Interviewer: The target is a CENP-V/GFA domain-containing protein from Sordariales: MTPTLSCHCGRVTLTLPSLPPYINECHCTVCYKYGVLWGYFPRRDVDIKMSDGATLQKYVRTDEGSDGDISFNRCSHCGCIVCWFGETVPKGGFDGPEKMGVNCRMAAEGTLDGVELRVSRQPPKRS

The starting nanobody, numbered sequentially like the target, is: DVQLQASGGGSVQAGGSLRLSCVASQNVLDKYVFGWYRQVPGSQRERVALIFQDYTKYAGSVEGRFTISRDNAKNSIYLQMNNLKPEDSAVYYCRAGDVYPYWGQGTQVTVSS

A model of the two together, with the target as the first chain:
Amino acid sequence: MTPTLSCHCGRVTLTLPSLPPYINECHCTVCYKYGVLWGYFPRRDVDIKMSDGATLQKYVRTDEGSDGDISFNRCSHCGCIVCWFGETVPKGGFDGPEKMGVNCRMAAEGTLDGVELRVSRQPPKRS
Amino acid sequence: DVQLQASGGGSVQAGGSLRLSCVASQNVLDKYVFGWYRQVPGSQRERVALIFQDYTKYAGSVEGRFTISRDNAKNSIYLQMNNLKPEDSAVYYCRAGDVYPYWGQGTQVTVSS
Repeated sequence: MTPTLSCHCGRVTLTLPSLPPYINECHCTVCYKYGVLWGYFPRRDVDIKMSDGATLQKYVRTDEGSDGDISFNRCSHCGCIVCWFGETVPKGGFDGPEKMGVNCRMAAEGTLDGVELRVSRQPPKRS
Repeated sequence: DVQLQASGGGSVQAGGSLRLSCVASQNVLDKYVFGWYRQVPGSQRERVALIFQDYTKYAGSVEGRFTISRDNAKNSIYLQMNNLKPEDSAVYYCRAGDVYPYWGQGTQVTVSS
């Protein structure tokens, strides 16, 4: 039995290879505003399907020392944040990192019962 | 909160080798994507190599010459740089993280012809 995540409108679905070993409530400035719960997997292990003309719309952060190497992705129809994954950067010319995050808020209620919840925060900048 | 300490830079002649090391303050090598980046003054940082678990990726300009590796027992990531060219001269930075990057301090690599 493989877990499935879906945006609210059903047009974007992710099929996971397993339940994640933990879910991460990330409190960096972007993730806090999105209200996301990340499960992590190798990109190649997650199957992403889109239907009825929906696409993934991207937000690529470049603040806080970020170099544009990942995108946050949302359903083009209903706006749900479904995942982040690596982007090809112009300098260097190779694909992004193999790791991706899937937003486990897109799971049906009860799917993640028993999965460890971790909370993480963006570290403060110090001089 | 992760601190990264990079070392191993230096000066070598073209064709030489260097090994860079990056030590993480915590046991996080299985958790984050780690990478080596380099920067020449006046340019943007260039992604050189990435490692996540056993998956590695390299910039085309270094593939076949550079090898990224890890040692979980030592909380360390390495970059073995062989057959160095003057074009490889840069400040090299170790990076860890996903949506929020943790950067190490740079280590200078200088390759003379």

Designer: All structures and binding outcomes here are computed, and none has been checked by experiment.

Interviewer: What happens with V to A at position 33 and Y to R at position 102 of the binder?

Designer: V33 in CDR1 rests against target P97 and K99, and Y102 in CDR3 against target P123. The pair is predicted to be severely damaging. No reliable binding pose emerges, so lost nonpolar surface is only a possible explanation.

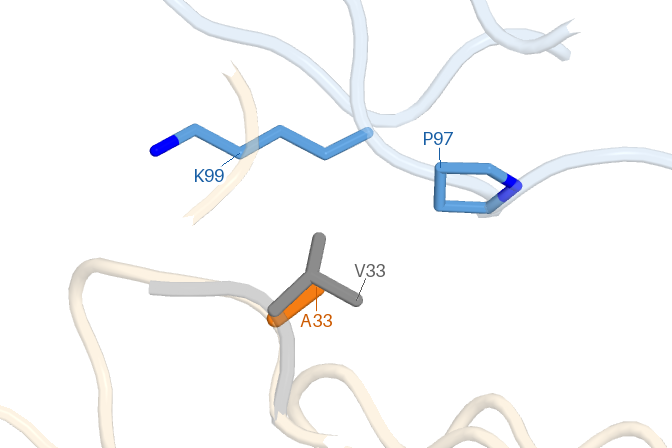
V to A at position 33 overlaid on the starting pose near target P97 and K99, with the old side chain gray, the new orange and target residues blue. These views use one predicted model apiece and draw its polar contacts as dashes; the discussion ignores those that don't recur across predictions.

Interviewer: And V to A at position 33 with V to D at position 99?

Designer: Binder V99, in CDR3, sits among target C31, I70, F72 and W84, and its backbone hydrogen-bonds to R61. Predicted affinity falls sharply. The model cannot place this mutant with confidence, but burying a charge in that hydrophobic pocket would probably be costly.

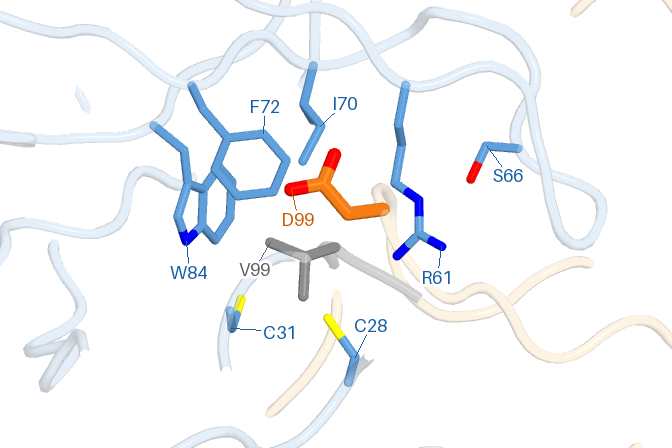
V to D at position 99 overlaid on the starting pose, near target C31, I70, F72 and W84.

Interviewer: How about Y to V at position 55 and D to E at position 98?

Designer: Y55 in CDR2 touches target P42, R44 and E98. Binder D98, in CDR3, lies against target W84 and forms a salt bridge with K99. The calculation strongly disfavors the mutant and gives no dependable pose. Glutamate keeps the charge, so its extra length may matter, though either mutation could be responsible.

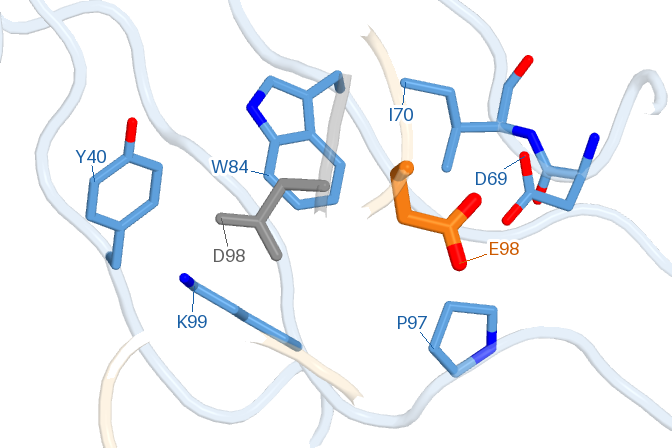
D to E at position 98 overlaid on the starting pose, near target W84 and K99.

Interviewer: What about Y to K at position 58 with D to T at position 98?

Designer: Y58 in CDR2 only grazes target F94, while binder D98 pairs with target K99. Predicted binding is much weaker, and the pose is uncertain. Threonine cannot form that salt bridge, which may contribute.

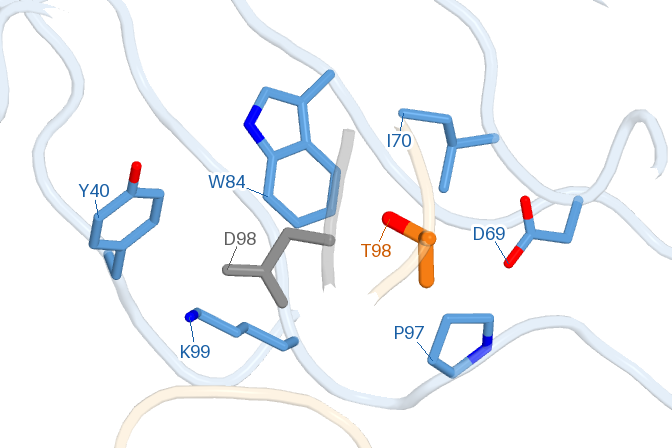
D to T at position 98 overlaid on the starting pose, near target Y40, W84 and K99.

Interviewer: Suppose we take F to L at position 52 and Y to F at position 102.

Designer: F52 in CDR2 lies against target P42, E98 and K99, and binder Y102 meets target P123. The modelled interaction gets far weaker, with no convincing placement. Leucine may be a poor substitute for a flat ring, but Y102 also loses its hydroxyl.

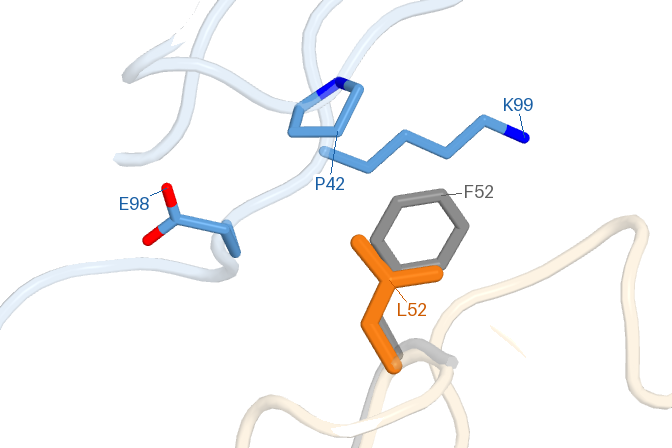
F to L at position 52 overlaid on the starting pose, near target P42, E98 and K99.

Interviewer: And F to E at position 52 with K to H at position 57?

Designer: Beyond the F52 ring, this involves K57 in CDR2, which touches target F94 and D95, hydrogen-bonds to the G96 backbone and pairs with E98. Predicted affinity drops steeply. Without a trustworthy pose, I can only suggest that adding an acid and removing a positive charge both suit target E98 poorly.

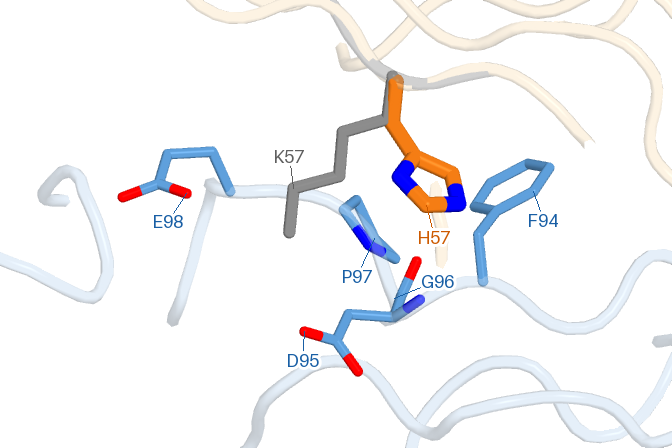
K to H at position 57 overlaid on the starting pose, near target F94, G96 and E98.

Interviewer: What do R to Y at position 95 and P to N at position 101 do?

Designer: In CDR3, R95 forms a salt bridge with target D69, and P101 rests on target G65. The calculation heavily disfavors this mutant and settles on no clear pose. Losing the charge pair or proline's rigidity could explain it.

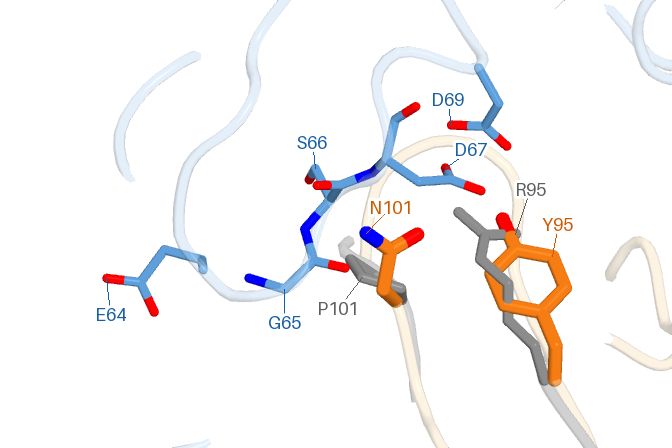
R to Y at position 95 and P to N at position 101 overlaid on the starting pose, near target G65 and D69.

Interviewer: How does Y to W at position 55 fare with D to Y at position 98?

Designer: Binder Y55 touches target P42, R44 and E98, and binder D98 meets target W84 and K99. The pair is predicted to be very damaging, leaving no credible pose. Both side chains grow and a charge disappears, so crowding or a lost salt bridge is plausible.

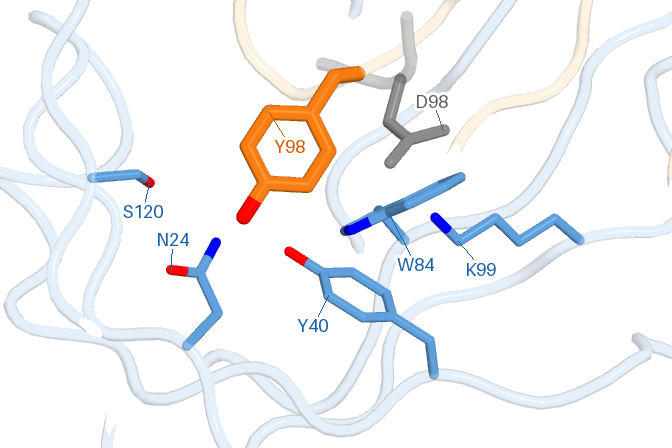
D to Y at position 98 overlaid on the starting pose, near target Y40, W84 and K99.

Interviewer: And F to V at position 52 with Y to I at position 58?

Designer: Binder F52 covers target P42, E98 and K99, whereas binder Y58 hardly reaches target F94. Predicted binding is far weaker, so the start remains the working design. The pose is unresolved, but a third loss involving F52 suggests its ring matters.

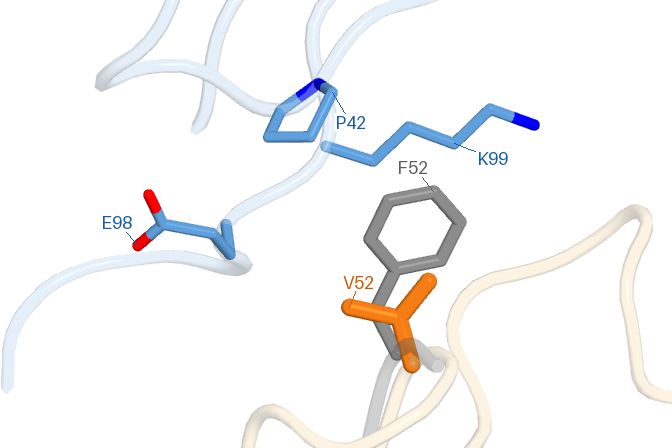
F to V at position 52 overlaid on the starting pose, near target P42, E98 and K99.

Interviewer: What about K to D at position 31 and V to N at position 33?

Designer: In CDR1, K31 hydrogen-bonds through its backbone to target K99, and V33 touches target P97 and K99. Predicted affinity rises, and this becomes the working design. D31 keeps the backbone bond, while N33 keeps the packing and adds a hydrogen bond to the target K99 backbone. Binder Y37 and R47 also engage target D69. An acid may suit the neighborhood of target K99 better than another lysine, though neither mutation is isolated.

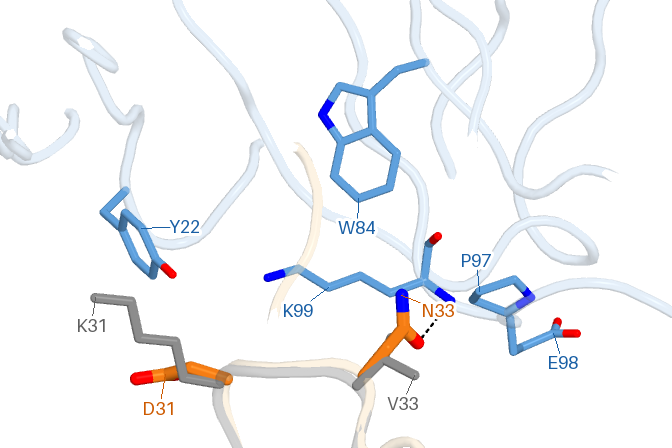
K to D at position 31 and V to N at position 33, near target Y22, P97 and K99.

Interviewer: Then F to Y at position 52 with G to S at position 97?

Designer: Binder F52 lies on target P42, E98 and K99, and G97 in CDR3 has no consistent contact. The pair is predicted to be advantageous and is carried forward. Y52 keeps the same partners, and S97 just brushes target D69. Binder D98 gains a salt bridge with target R121, and binder N33 a hydrogen bond to the target E98 backbone, though the new bonds to D69 go. The mutated residues' own contacts don't explain the gain.

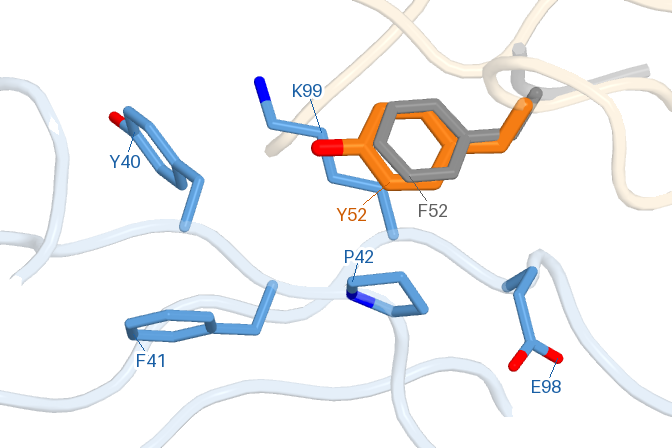
F to Y at position 52, near target P42, E98 and K99.

Interviewer: What follows from Y to D at position 52 and A to G at position 59?

Designer: Y52 spans that same patch, and A59 in CDR2 touches target F94. The modelled interaction gets much weaker. D52 hydrogen-bonds to the target K99 backbone but abandons P42 and E98, and G59 scarcely reaches F94. Binder N33 also loses its backbone partners. One new hydrogen bond apparently cannot replace the lost packing.

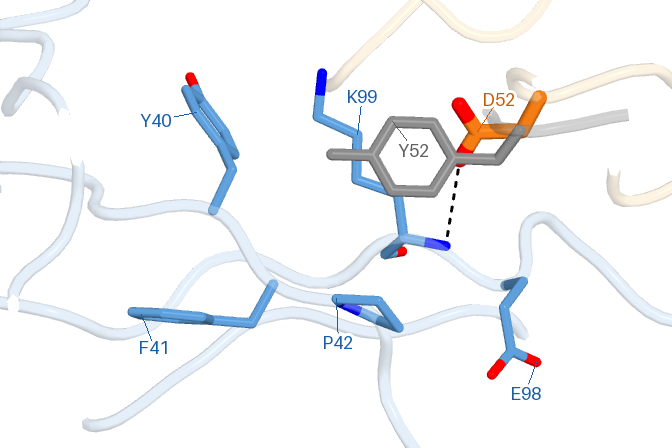
Y to D at position 52, near target P42, E98 and K99.

Interviewer: And N to V at position 33 with Y to V at position 55?

Designer: Binder N33 touches target P97 and K99 and bonds to the E98 and K99 backbone. Binder Y55 touches target P42, R44 and E98. The calculation favors this mutant, which becomes the working design. V33 retains only the packing, and V55 touches only E98. However, binder D31 gains a hydrogen bond and packing with target Y22, plus a salt bridge with K99, which may outweigh the losses. Since V55 is acceptable here, its earlier partner, binder E98, looks more suspect.

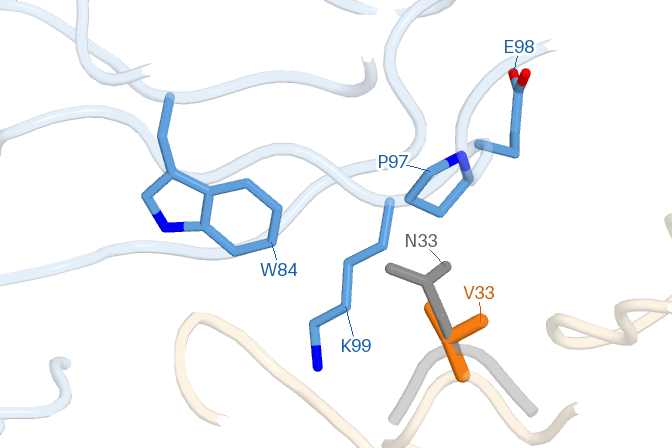
N to V at position 33, near target P97, E98 and K99.

Interviewer: How about V to I at position 99 and Y to R at position 100?

Designer: Binder V99 now nestles among target C26, C31, F72 and W84, and Y100 in CDR3 lies against target C28, E64 and R121. Predicted affinity falls a long way. I99 reaches target W38 and I70 but leaves C26, R100 only skims target E64 and P124, and binder D31 loses its salt bridge. Lost ring packing or a shifted loop could be the cause.

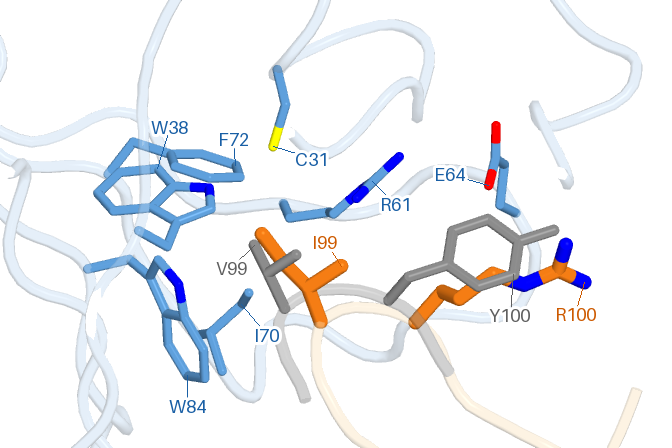
V to I at position 99 and Y to R at position 100, near target W38, E64, F72 and W84.

Interviewer: What about D to R at position 31 and D to I at position 98?

Designer: Binder D31 engages target Y22 and K99. Binder D98 now hydrogen-bonds to target N24 and Y40 and pairs with R121. The mutant is predicted to be highly damaging. R31 keeps only the backbone bond and brings positive charge near target R118. I98 touches target Y40, W84 and K99 without any polar bonds. This basic surface seems to want acids.

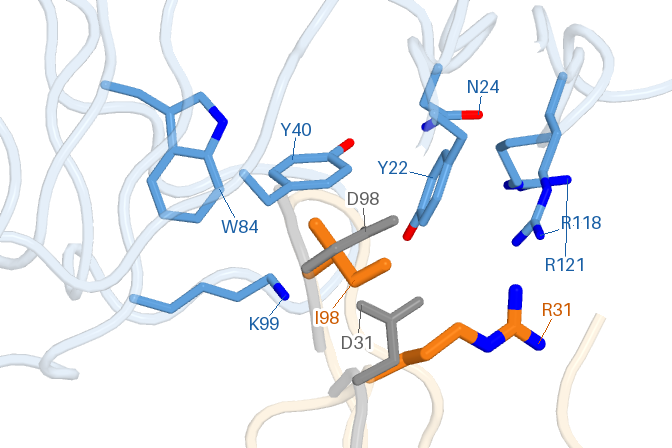
D to R at position 31 and D to I at position 98, near target Y40, K99, R118 and R121.

Interviewer: And D to G at position 98 with Y to F at position 102?

Designer: Binder D98 bonds to target N24, Y40 and R121, and binder Y102 now also hydrogen-bonds to R121. Predicted binding is much weaker. G98 makes only glancing contacts, F102 has no stable partner, and binder D31 loses target Y22 and its salt bridge. Dismantling the polar network around R121 is a likely reason.

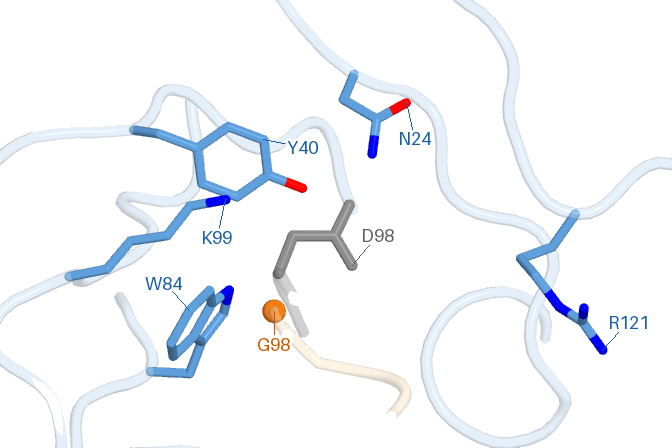
D to G at position 98, near target N24, Y40 and R121.

Interviewer: What happens with D to W at position 31 and Y to L at position 58?

Designer: Binder D31 bonds to target Y22 and K99, while binder Y58 grazes target F94. Predicted affinity falls. W31 keeps the backbone bond and leans on target R118, but gives up Y22 and the salt bridge. L58 still only grazes F94, so I suspect the lost acid, without being able to separate the two.

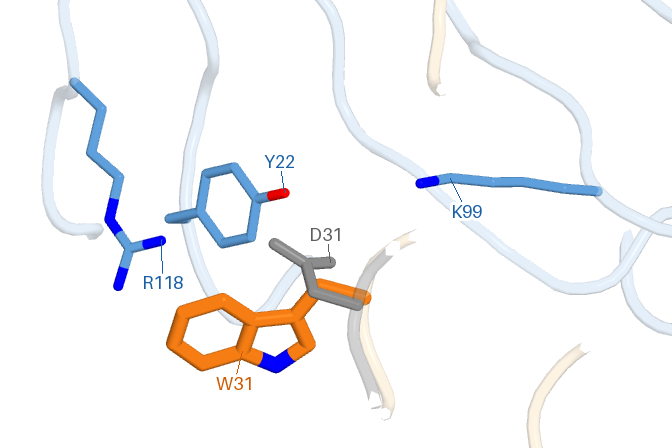
D to W at position 31, near target Y22, K99 and R118.

Interviewer: And K to H at position 57 with V to I at position 99?

Designer: Binder K57 touches target F94 and bonds to G96 and E98. Binder V99 occupies the hydrophobic pocket, its backbone bonded to target R61. The calculation strongly disfavors the pair. H57 retains only F94, and I99 adds target I70 but loses the R61 bond. Histidine probably lacks the reach and charge, and both losses involving isoleucine hint that the pocket gains little from extra bulk.

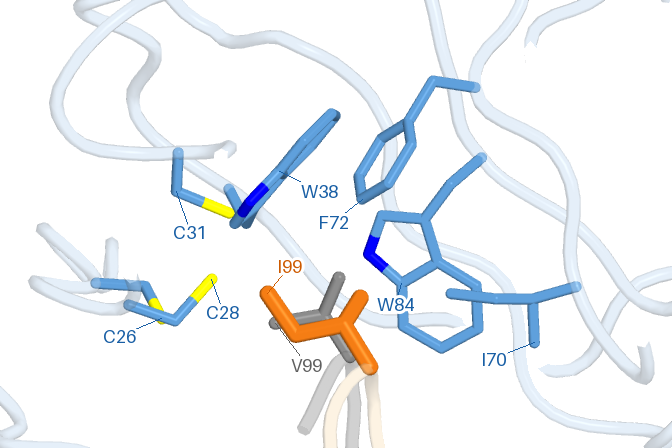
V to I at position 99, near target C26, I70, F72 and W84.

Interviewer: How about V to I at position 33 and Y to F at position 52?

Designer: Binder V33 rests on target P97 and K99, and binder Y52 on target P42, E98 and K99. The modelled interaction gets weaker, so the working design stays. I33 adds target W84, and F52 keeps the same partners. These contacts don't account for the decline, though it fits the earlier gain involving tyrosine.

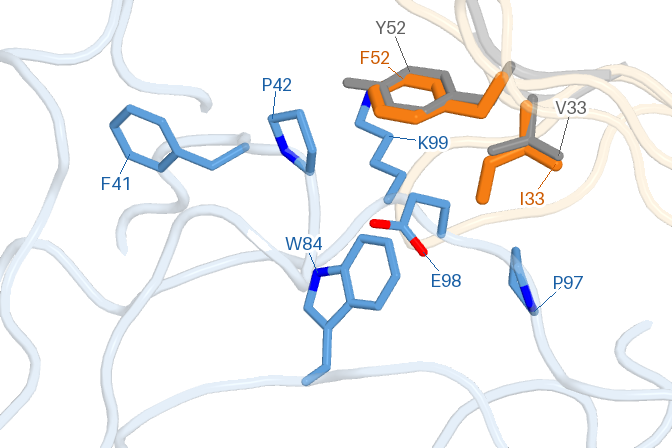
V to I at position 33 and Y to F at position 52, near target P42, W84, P97 and K99.

Interviewer: Which design is best overall?

Designer: The one carrying K to D at position 31, F to Y at position 52, Y to V at position 55 and G to S at position 97. Its predicted binding is far stronger than the start's, with a confidently modelled interface: DVQLQASGGGSVQAGGSLRLSCVASQNVLDDYVFGWYRQVPGSQRERVALIYQDVTKYAGSVEGRFTISRDNAKNSIYLQMNNLKPEDSAVYYCRASDVYPYWGQGTQVTVSS

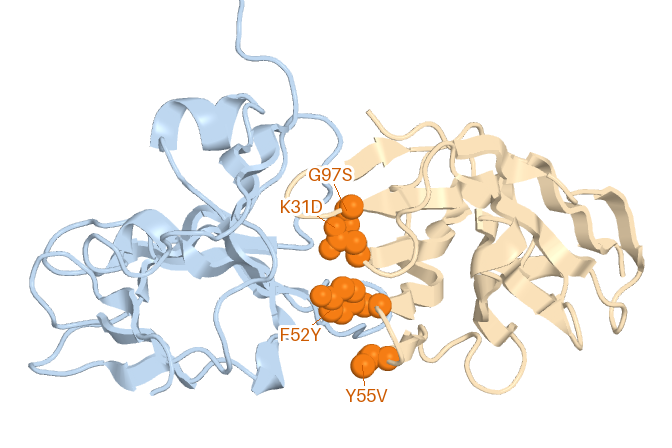
The final complex, with the target pale blue, the binder pale orange and side chains that differ from the start as orange spheres.

Interviewer: What does this target want from a binder?

Designer: The mutations come in pairs, so single preferences are inferences. The predictions favor aspartate at binder position 31, facing target Y22 and K99, and at 98, facing target N24, Y40 and R121. They favor an aromatic ring at binder 52, preferably tyrosine, and compact valines at 33, against target P97, and at 99, in the pocket of target C26, C31, F72 and W84.

They also favor keeping binder K57 and R95 opposite target E98 and D69, and binder Y100 and Y102 beside target R121. Binder R47 and L50 cover target F94 throughout the best design's contacts on that side, though neither is varied, and valine suffices at binder 55. The calculation argues against positive charge or bulk at binder 31, removing the ring at 52, replacing the aspartate at 98, and putting charge or extra size at 99.